Editing an antibody Fv against a multi-ubiquitin domain-containing protein

An arginine, long and positively charged, stood on a loop of the target, just beyond a strand bearing a tyrosine. The target was a multi-ubiquitin domain-containing protein from Actinomycetes, possibly a single domain of it, and the binder was an antibody Fv.

Target sequence: MPQDNHGPAPVTIIVNARPHTWEAKDITYEQVVGLAYPGQQPNDQDTYTVRYSRGHDGHGAGSLTAGHDVRVKKGMVFDVYRTSRS

Starting heavy and light chains: VH: QVQLQQSGPRLVRPSQTLSLTCAISGDSVSSSTLTWSWIRQSPSRGLEWLGRTFYRSKWYNDYAVSVKSRITVNPDTSRNQFTLQLNSVTPEDTALYYCARSQKNVEYLSGTEFQYWGQGTLVTVSS VL: QSALTQPASVSGSPGQSITISCTGTSSDIGFYDAVNWYQQHPDKAPKVLLYEVSERASGVSSRFSGSKSGNTASLTISGLQAEDQADYHCSSKLDTSTLVFGGGTKLTVL

All structures and binding effects described here were computed, and none was measured. Numbering runs sequentially along each chain rather than by an antibody scheme. At each step, a script edited the best design so far, called the template.

1. Relative to the starting template, heavy Tyr60Met/Tyr108Ile with light Tyr32Val made the predicted interaction weaker. Tyrosines in the binding loops CDR-H2, CDR-H3 and CDR-L1 gave up their rings and hydroxyls. Neither design could be placed reliably on the target, so no contact explained the decline.

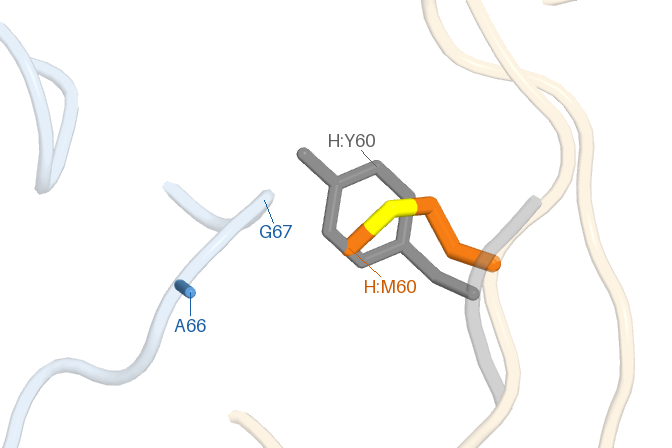
Heavy Tyr60Met is shown with target Ala66 and Gly67, the old side chain in gray, the new in orange and target residues in blue. Each close-up shows one of several predicted models, with close polar atoms joined by dashes; a bond that most other predictions lack is treated as absent in the text.

2. The heavy Tyr60Met/Leu109Ile/Ser110Tyr variant was expected to bind less tightly than the template. Alongside the CDR-H2 methionine, it moved a side-chain branch closer to the CDR-H3 backbone and added a bulky ring next door. Its position on the target was uncertain, leaving the cause open.

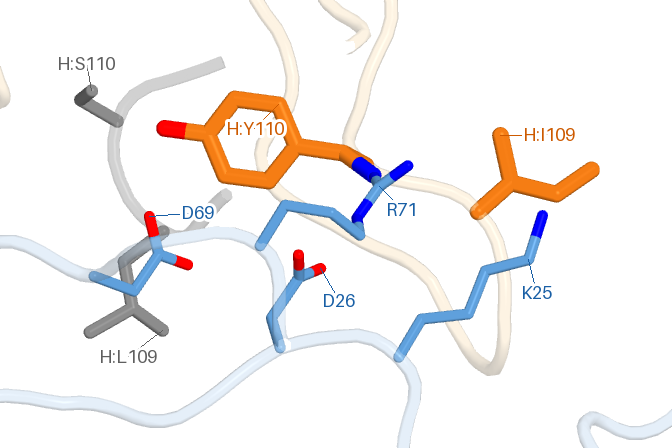
Heavy Leu109Ile/Ser110Tyr is shown in superposed models with target Lys25, Asp26, Asp69 and Arg71.

3. The computed affinity conferred by heavy Glu107Lys with light Phe31Tyr/Thr96Gly trailed that of the template. These edits reversed a CDR-H3 charge, added a hydroxyl in CDR-L1 and removed a CDR-L3 side chain. No dependable contacts emerged to distinguish their effects.

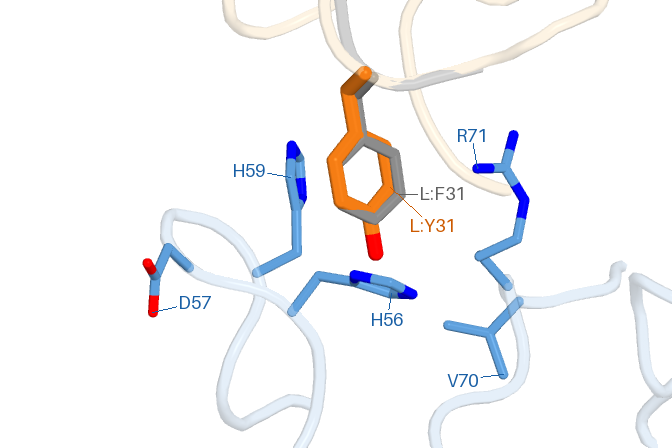
Light Phe31Tyr is shown in superposed models with target His56, Asp57, His59, Val70 and Arg71.

4. With heavy Thr35Ile/Glu107Arg and light Ser54Thr in place, the binder was predicted to bind about as before. CDR-H1 became more hydrophobic, CDR-H3 traded a negative charge for a positive one, and CDR-L2 gained a methyl group. The binding geometry stayed unresolved, and the template was kept.

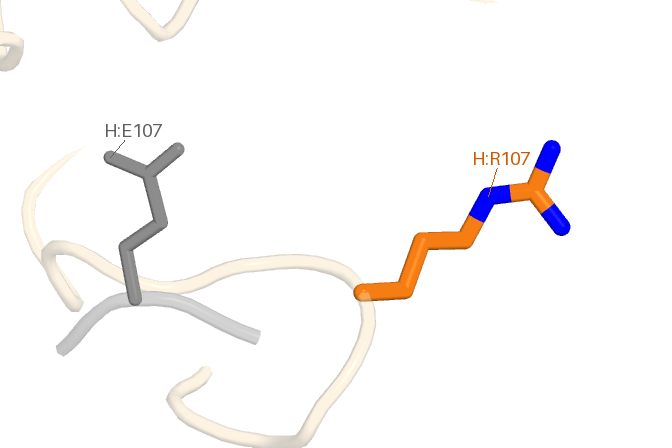
Heavy Glu107Arg is shown in superposed models, with no target residue near enough to draw.

5. In the variant combining heavy Glu107Lys with light Phe31Tyr/Leu99Ile, the modelled interaction was weakened. It repeated the lysine and tyrosine of step 3 with a different CDR-L3 edit, again without a settled pose. The shared pair may have been unfavorable, but neither member was tested alone.

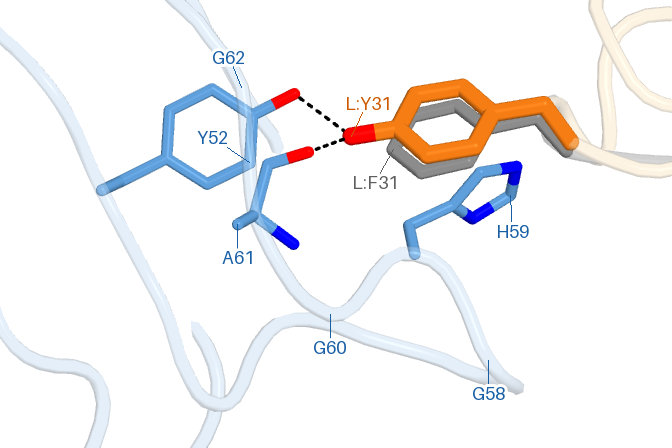
Light Phe31Tyr is shown in superposed models with target Tyr52 and the stretch from Gly58 to Gly62.

6. In a word, the prediction for heavy Phe54Gln with light Asp33Gly/Ser97Gln was worse. A CDR-H2 ring became a polar amide, CDR-L1 lost an acid, and a CDR-L3 side chain lengthened. The models were too uncertain to show which change mattered.

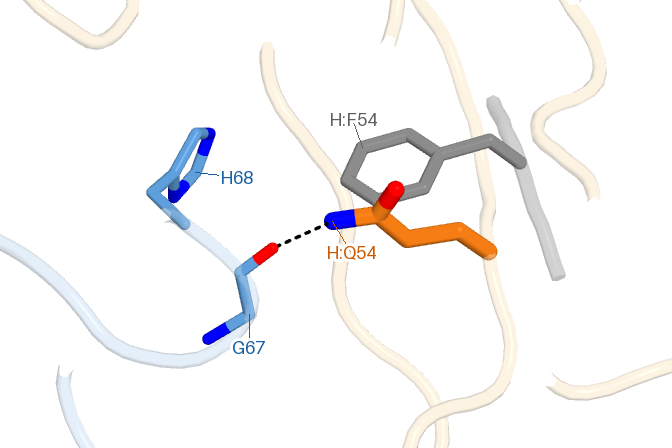
Heavy Phe54Gln is shown with target Gly67 and His68.

7. Compared with the template, heavy Gln103Asp/Leu109Ile with light Thr96Gly made the computed interaction weaker. CDR-H3 gained an acid and a differently branched side chain, while CDR-L3 gained a glycine. Glycine can make a loop costlier to order on binding, but no trustworthy pose supported that explanation here.

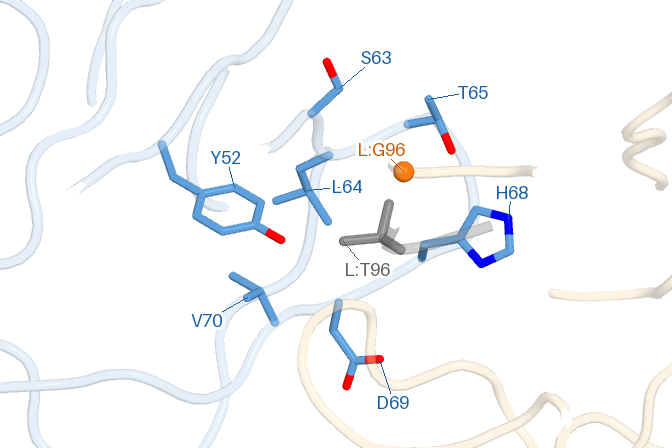
Light Thr96Gly is shown with target Tyr52, Ser63, Leu64 and Val70, among others.

8. The variant carrying heavy Glu107Phe with light Phe31Tyr/Tyr32Phe was expected to bind less tightly than the template. It replaced a CDR-H3 acid with a ring and effectively moved a hydroxyl one position along CDR-L1. With the interface still undefined, the loss went unexplained.

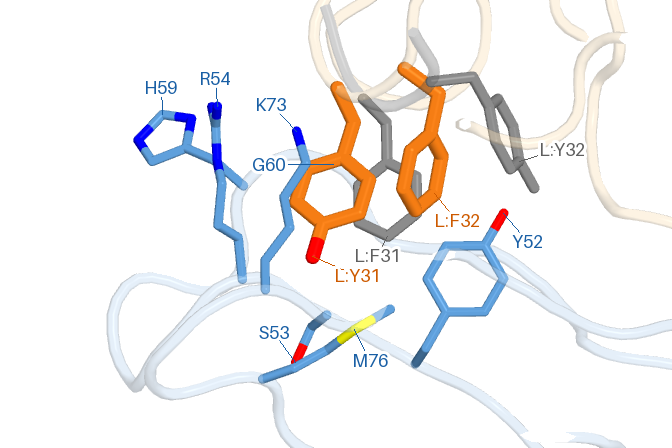
Light Phe31Tyr/Tyr32Phe is shown with target residues including Tyr52, Arg54, His59 and Lys73.

9. The predicted affinity conferred by heavy Tyr60Arg/Tyr108Leu with light Asp95Pro fell below that of the template. The heavy loops lost aromatic rings, and proline restricted the CDR-L3 backbone. No reliable placement emerged, and the starting design remained the template.

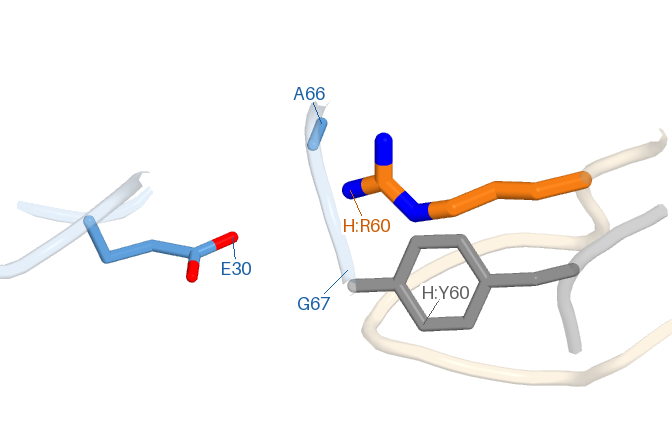
Heavy Tyr60Arg is shown with target Glu30, Ala66 and Gly67.

10. With heavy Glu107Ile and light Tyr32Met/Ser97Arg in place, the binder was predicted to bind far more tightly. A well-defined pose appeared, in which light Arg97 of CDR-L3 lay against target His68, plausibly because arginine offers a ring more reach and flat surface than serine does. Heavy Ile107 and light Met32 made no consistent target contact, though they could have helped indirectly. No edit could be credited alone, and all three were carried into the new template.

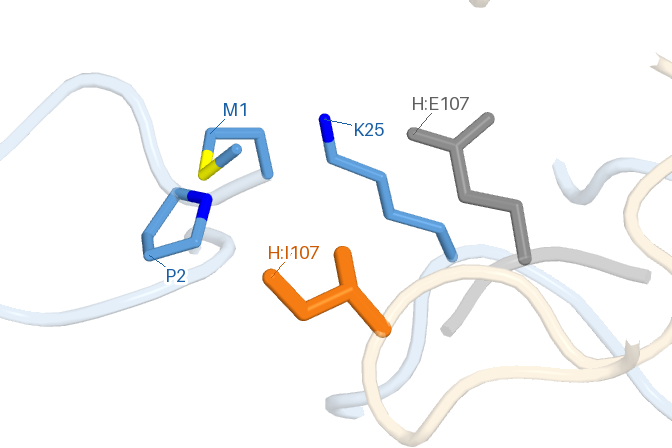
Heavy Glu107Ile is shown in superposed models with target Met1, Pro2 and Lys25.

11. In the variant combining heavy Thr35Ala/Leu109Gly with light Ala34Tyr, the modelled interaction was weakened. Heavy Leu109 had packed against target Asp26 and hydrogen-bonded to it through the backbone, whereas glycine only grazed that area. Heavy position 35 made no steady contact either way. Light Tyr34 in CDR-L1 gained a hydrogen bond to target Asp26 and packing on Arg71. The pose shifted, bringing light Phe31 against target Tyr52, Arg54 and Gly60, while light Asp28 lost its hydrogen bond to Tyr52 and its salt bridge and packing with Arg54. The losses apparently outweighed the gains, and the template stayed.

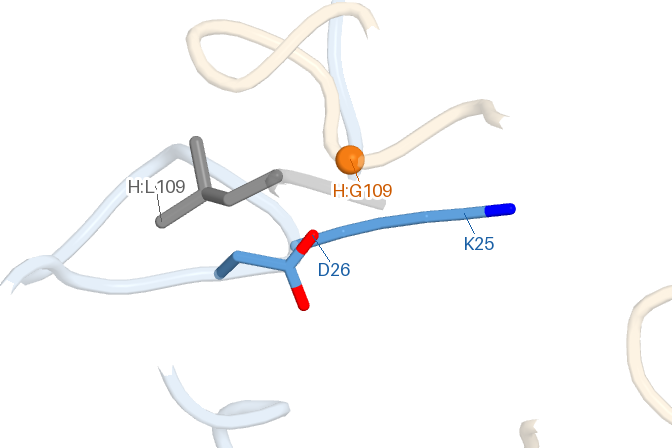
Heavy Leu109Gly is shown in superposed models with target Lys25 and Asp26.

12. Put briefly, the prediction for heavy Leu109Ile with light Gly30Glu/Thr96Asn was far worse. Heavy Ile109 lost the hold on target Asp26. Light Asn96 kept threonine's hydrogen bond to the target Ser63 backbone and its packing on Leu64, but no longer rested on Tyr52 or Val70, perhaps for want of the methyl group. Where light Gly30 had scarcely touched, glutamate hydrogen-bonded to target Tyr52 and formed a salt bridge with Arg54. Light Asp28 meanwhile lost contacts with those same residues, suggesting an exchange with little net gain.

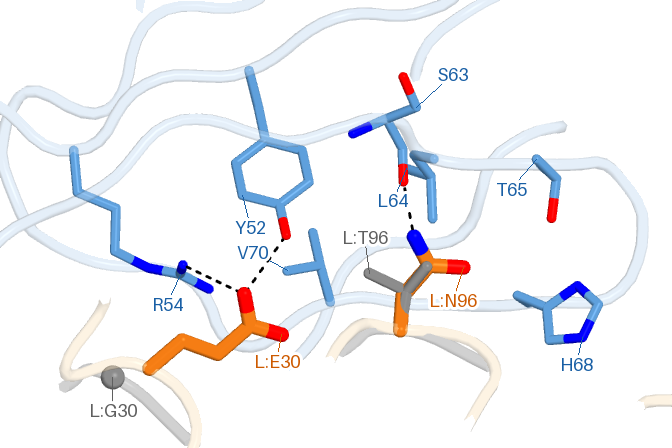
Light Gly30Glu/Thr96Asn is shown with target residues including Tyr52, Arg54, Ser63, Leu64 and Val70.

13. Relative to the template, heavy Phe54Ser with light Ser27His/Asp28Glu made the predicted interaction much weaker. Heavy Phe54 had rested on target His68, light Ser27 had brushed target His59 and Gly60, and light Asp28 had engaged target Tyr52 and Arg54. The variant had no reliable pose. Removing the ring or lengthening the acid could each have spoiled the fit, since keeping a charge does not keep its geometry.

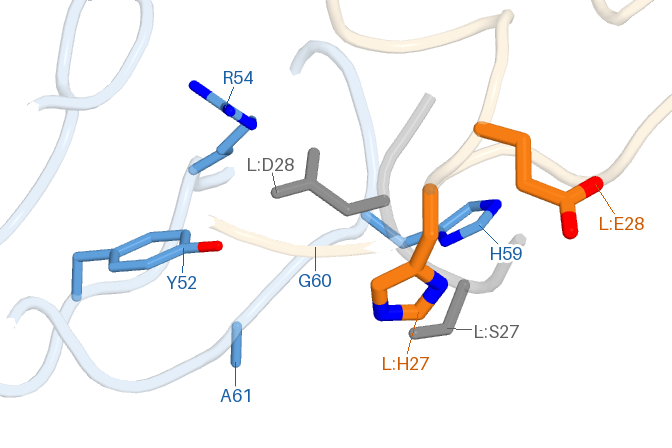
Light Ser27His/Asp28Glu is shown in superposed models with target Tyr52, Arg54, His59, Gly60 and Ala61.

14. The variant carrying heavy Tyr60Thr/Leu109Tyr with light Ser27Arg was expected to bind far less tightly than the template. Heavy Tyr60 had covered target Ala66 and Gly67, small residues that let a ring approach the backbone. Threonine may have been too short for that role, or the larger side chains may have fitted poorly near target Asp26 and His59. The variant's placement was too uncertain to decide.

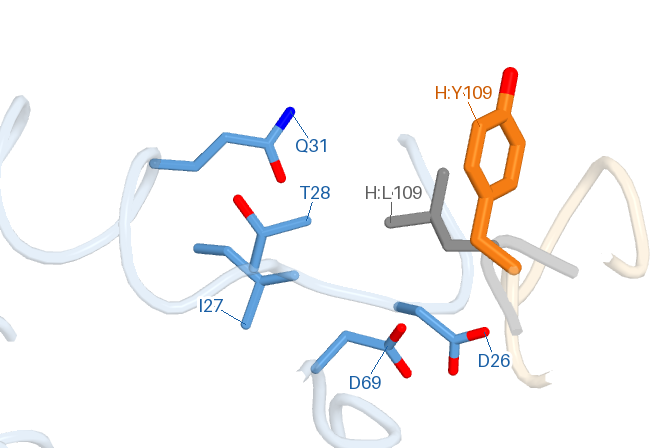
Heavy Leu109Tyr is shown in superposed models with target Asp26, Ile27, Thr28, Gln31 and Asp69.

15. The computed affinity conferred by light Ser27Thr/Asp28Pro/Phe31Arg trailed that of the template by a wide margin. Light Pro28 only skimmed target His59 and Gly60, losing aspartate's hydrogen bond and salt bridge. Light Thr27 remained peripheral, and light Arg31 lost phenylalanine's faint contact with target Tyr52 and Arg54. Removing an acid and adding a base probably suited this positively charged patch poorly.

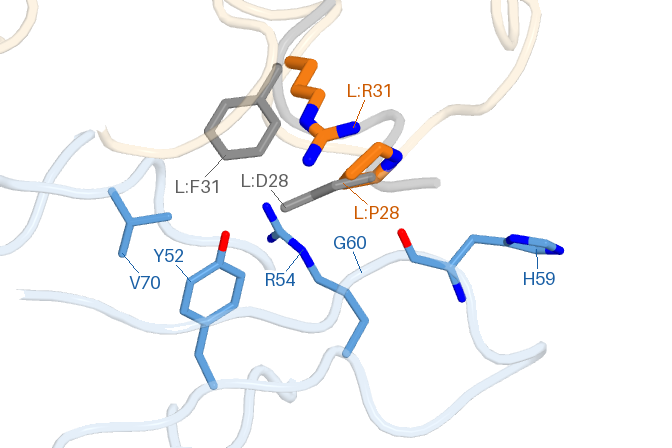
Light Asp28Pro/Phe31Arg is shown with target Tyr52, Arg54, His59, Gly60 and Val70.

16. With light Asp28Ile/Thr96Ser/Arg97Phe in place, the binder was predicted to bind far more loosely. The edits removed the acid facing target Arg54, trimmed the threonine lying against target Tyr52, Leu64 and Val70, and replaced the arginine on target His68. No dependable pose survived, so the blame could not be divided. The design from step 10 remained the template.

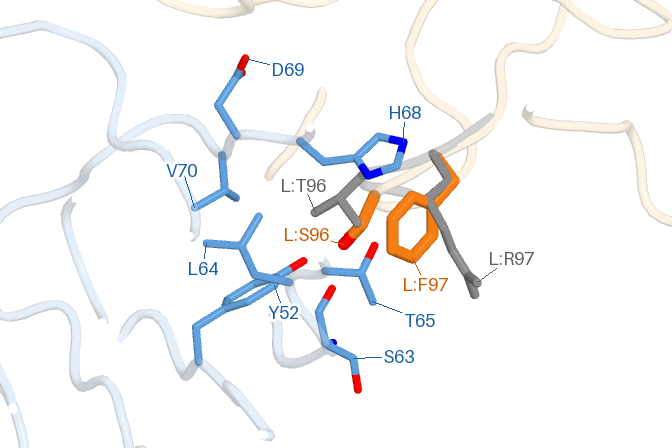
Light Thr96Ser/Arg97Phe is shown in superposed models with target residues including Tyr52, Leu64, His68 and Val70.

17. In the variant combining heavy Leu109Gly/Glu113Asn with light Gly30Tyr, the modelled interaction was strengthened. Light Tyr30 packed against target Arg54, which glycine had hardly reached. Heavy Gly109 gave up leucine's hold on target Asp26, and heavy position 113, also in CDR-H3, made no steady contact before or after. However, heavy Lys104 gained a salt bridge with target Asp26 and packing on Asp69, and heavy Val106 paired backbone to backbone with Asp26. Light Asp28 lost its hydrogen bond to target Tyr52, and light Thr96 its packing on target Leu64. Glycine may have let CDR-H3 resettle, but it also appeared in the unsuccessful step 11, so its companions probably mattered. All three edits were kept.

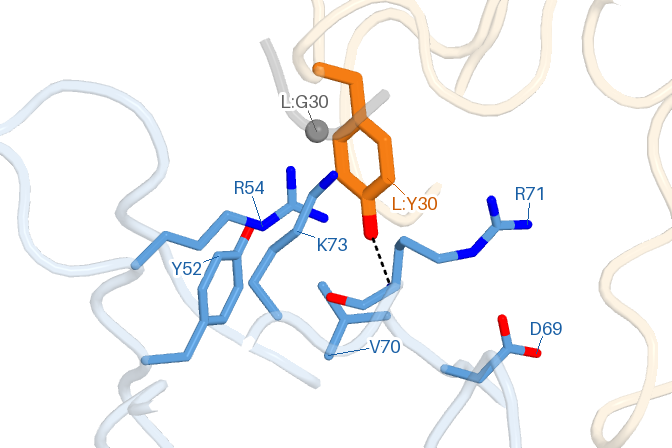
Light Gly30Tyr is shown with target Tyr52, Arg54, Asp69, Val70, Arg71 and Lys73.

The best design overall came from step 17 and carried heavy Glu107Ile/Leu109Gly/Glu113Asn with light Gly30Tyr/Tyr32Met/Ser97Arg. Its interface was modelled with confidence, and it was predicted to bind far better than the start.

Final heavy and light chains: VH: QVQLQQSGPRLVRPSQTLSLTCAISGDSVSSSTLTWSWIRQSPSRGLEWLGRTFYRSKWYNDYAVSVKSRITVNPDTSRNQFTLQLNSVTPEDTALYYCARSQKNVIYGSGTNFQYWGQGTLVTVSS VL: QSALTQPASVSGSPGQSITISCTGTSSDIYFMDAVNWYQQHPDKAPKVLLYEVSERASGVSSRFSGSKSGNTASLTISGLQAEDQADYHCSSKLDTRTLVFGGGTKLTVL

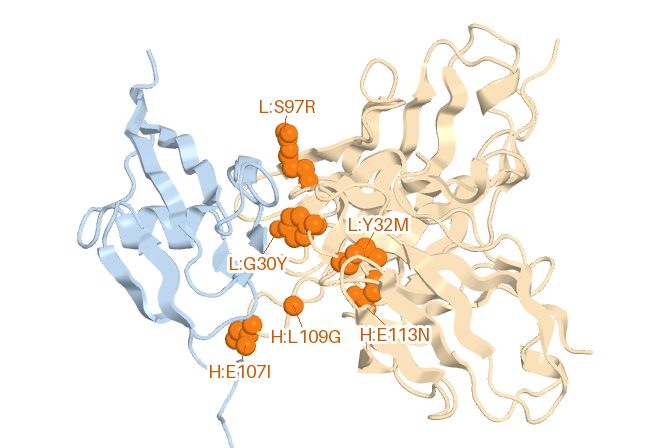
The whole final complex is shown with the target pale blue, the binder pale orange and side chains differing from the start as orange spheres.

The predictions favored rings and acids facing the target's basic patch. Light Tyr30 and Phe31 lay against target Arg54, while light Asp33 formed salt bridges with target Arg54 and Lys73, and light Glu52 with target Lys25 and Arg71. The target's acids were met by lysines, with heavy Lys104 reaching Asp26 and Asp69, and light Lys93 reaching Asp69. Heavy Val106 and Ile107 added backbone pairing with target Asp26 and Lys25, suggesting that CDR-H3 shape mattered alongside its side chains.

Along target Ala66 to His68, the favored design used aromatic rings at heavy 54 and 60, a hydrogen-bonding aspartate at heavy 62 and arginine at light 97. A small, branched threonine at light 96 fitted against target Tyr52 and Val70.

The predictions argued against removing those rings, replacing that threonine or adding positive charge to CDR-L1, particularly as light Lys68 already sat near the like charge of target Lys73. Every variant replacing light Asp28 also fared far worse, although that residue was not among the final design's main contacts. Because edits always came in groups, these preferences remained inferences about combinations.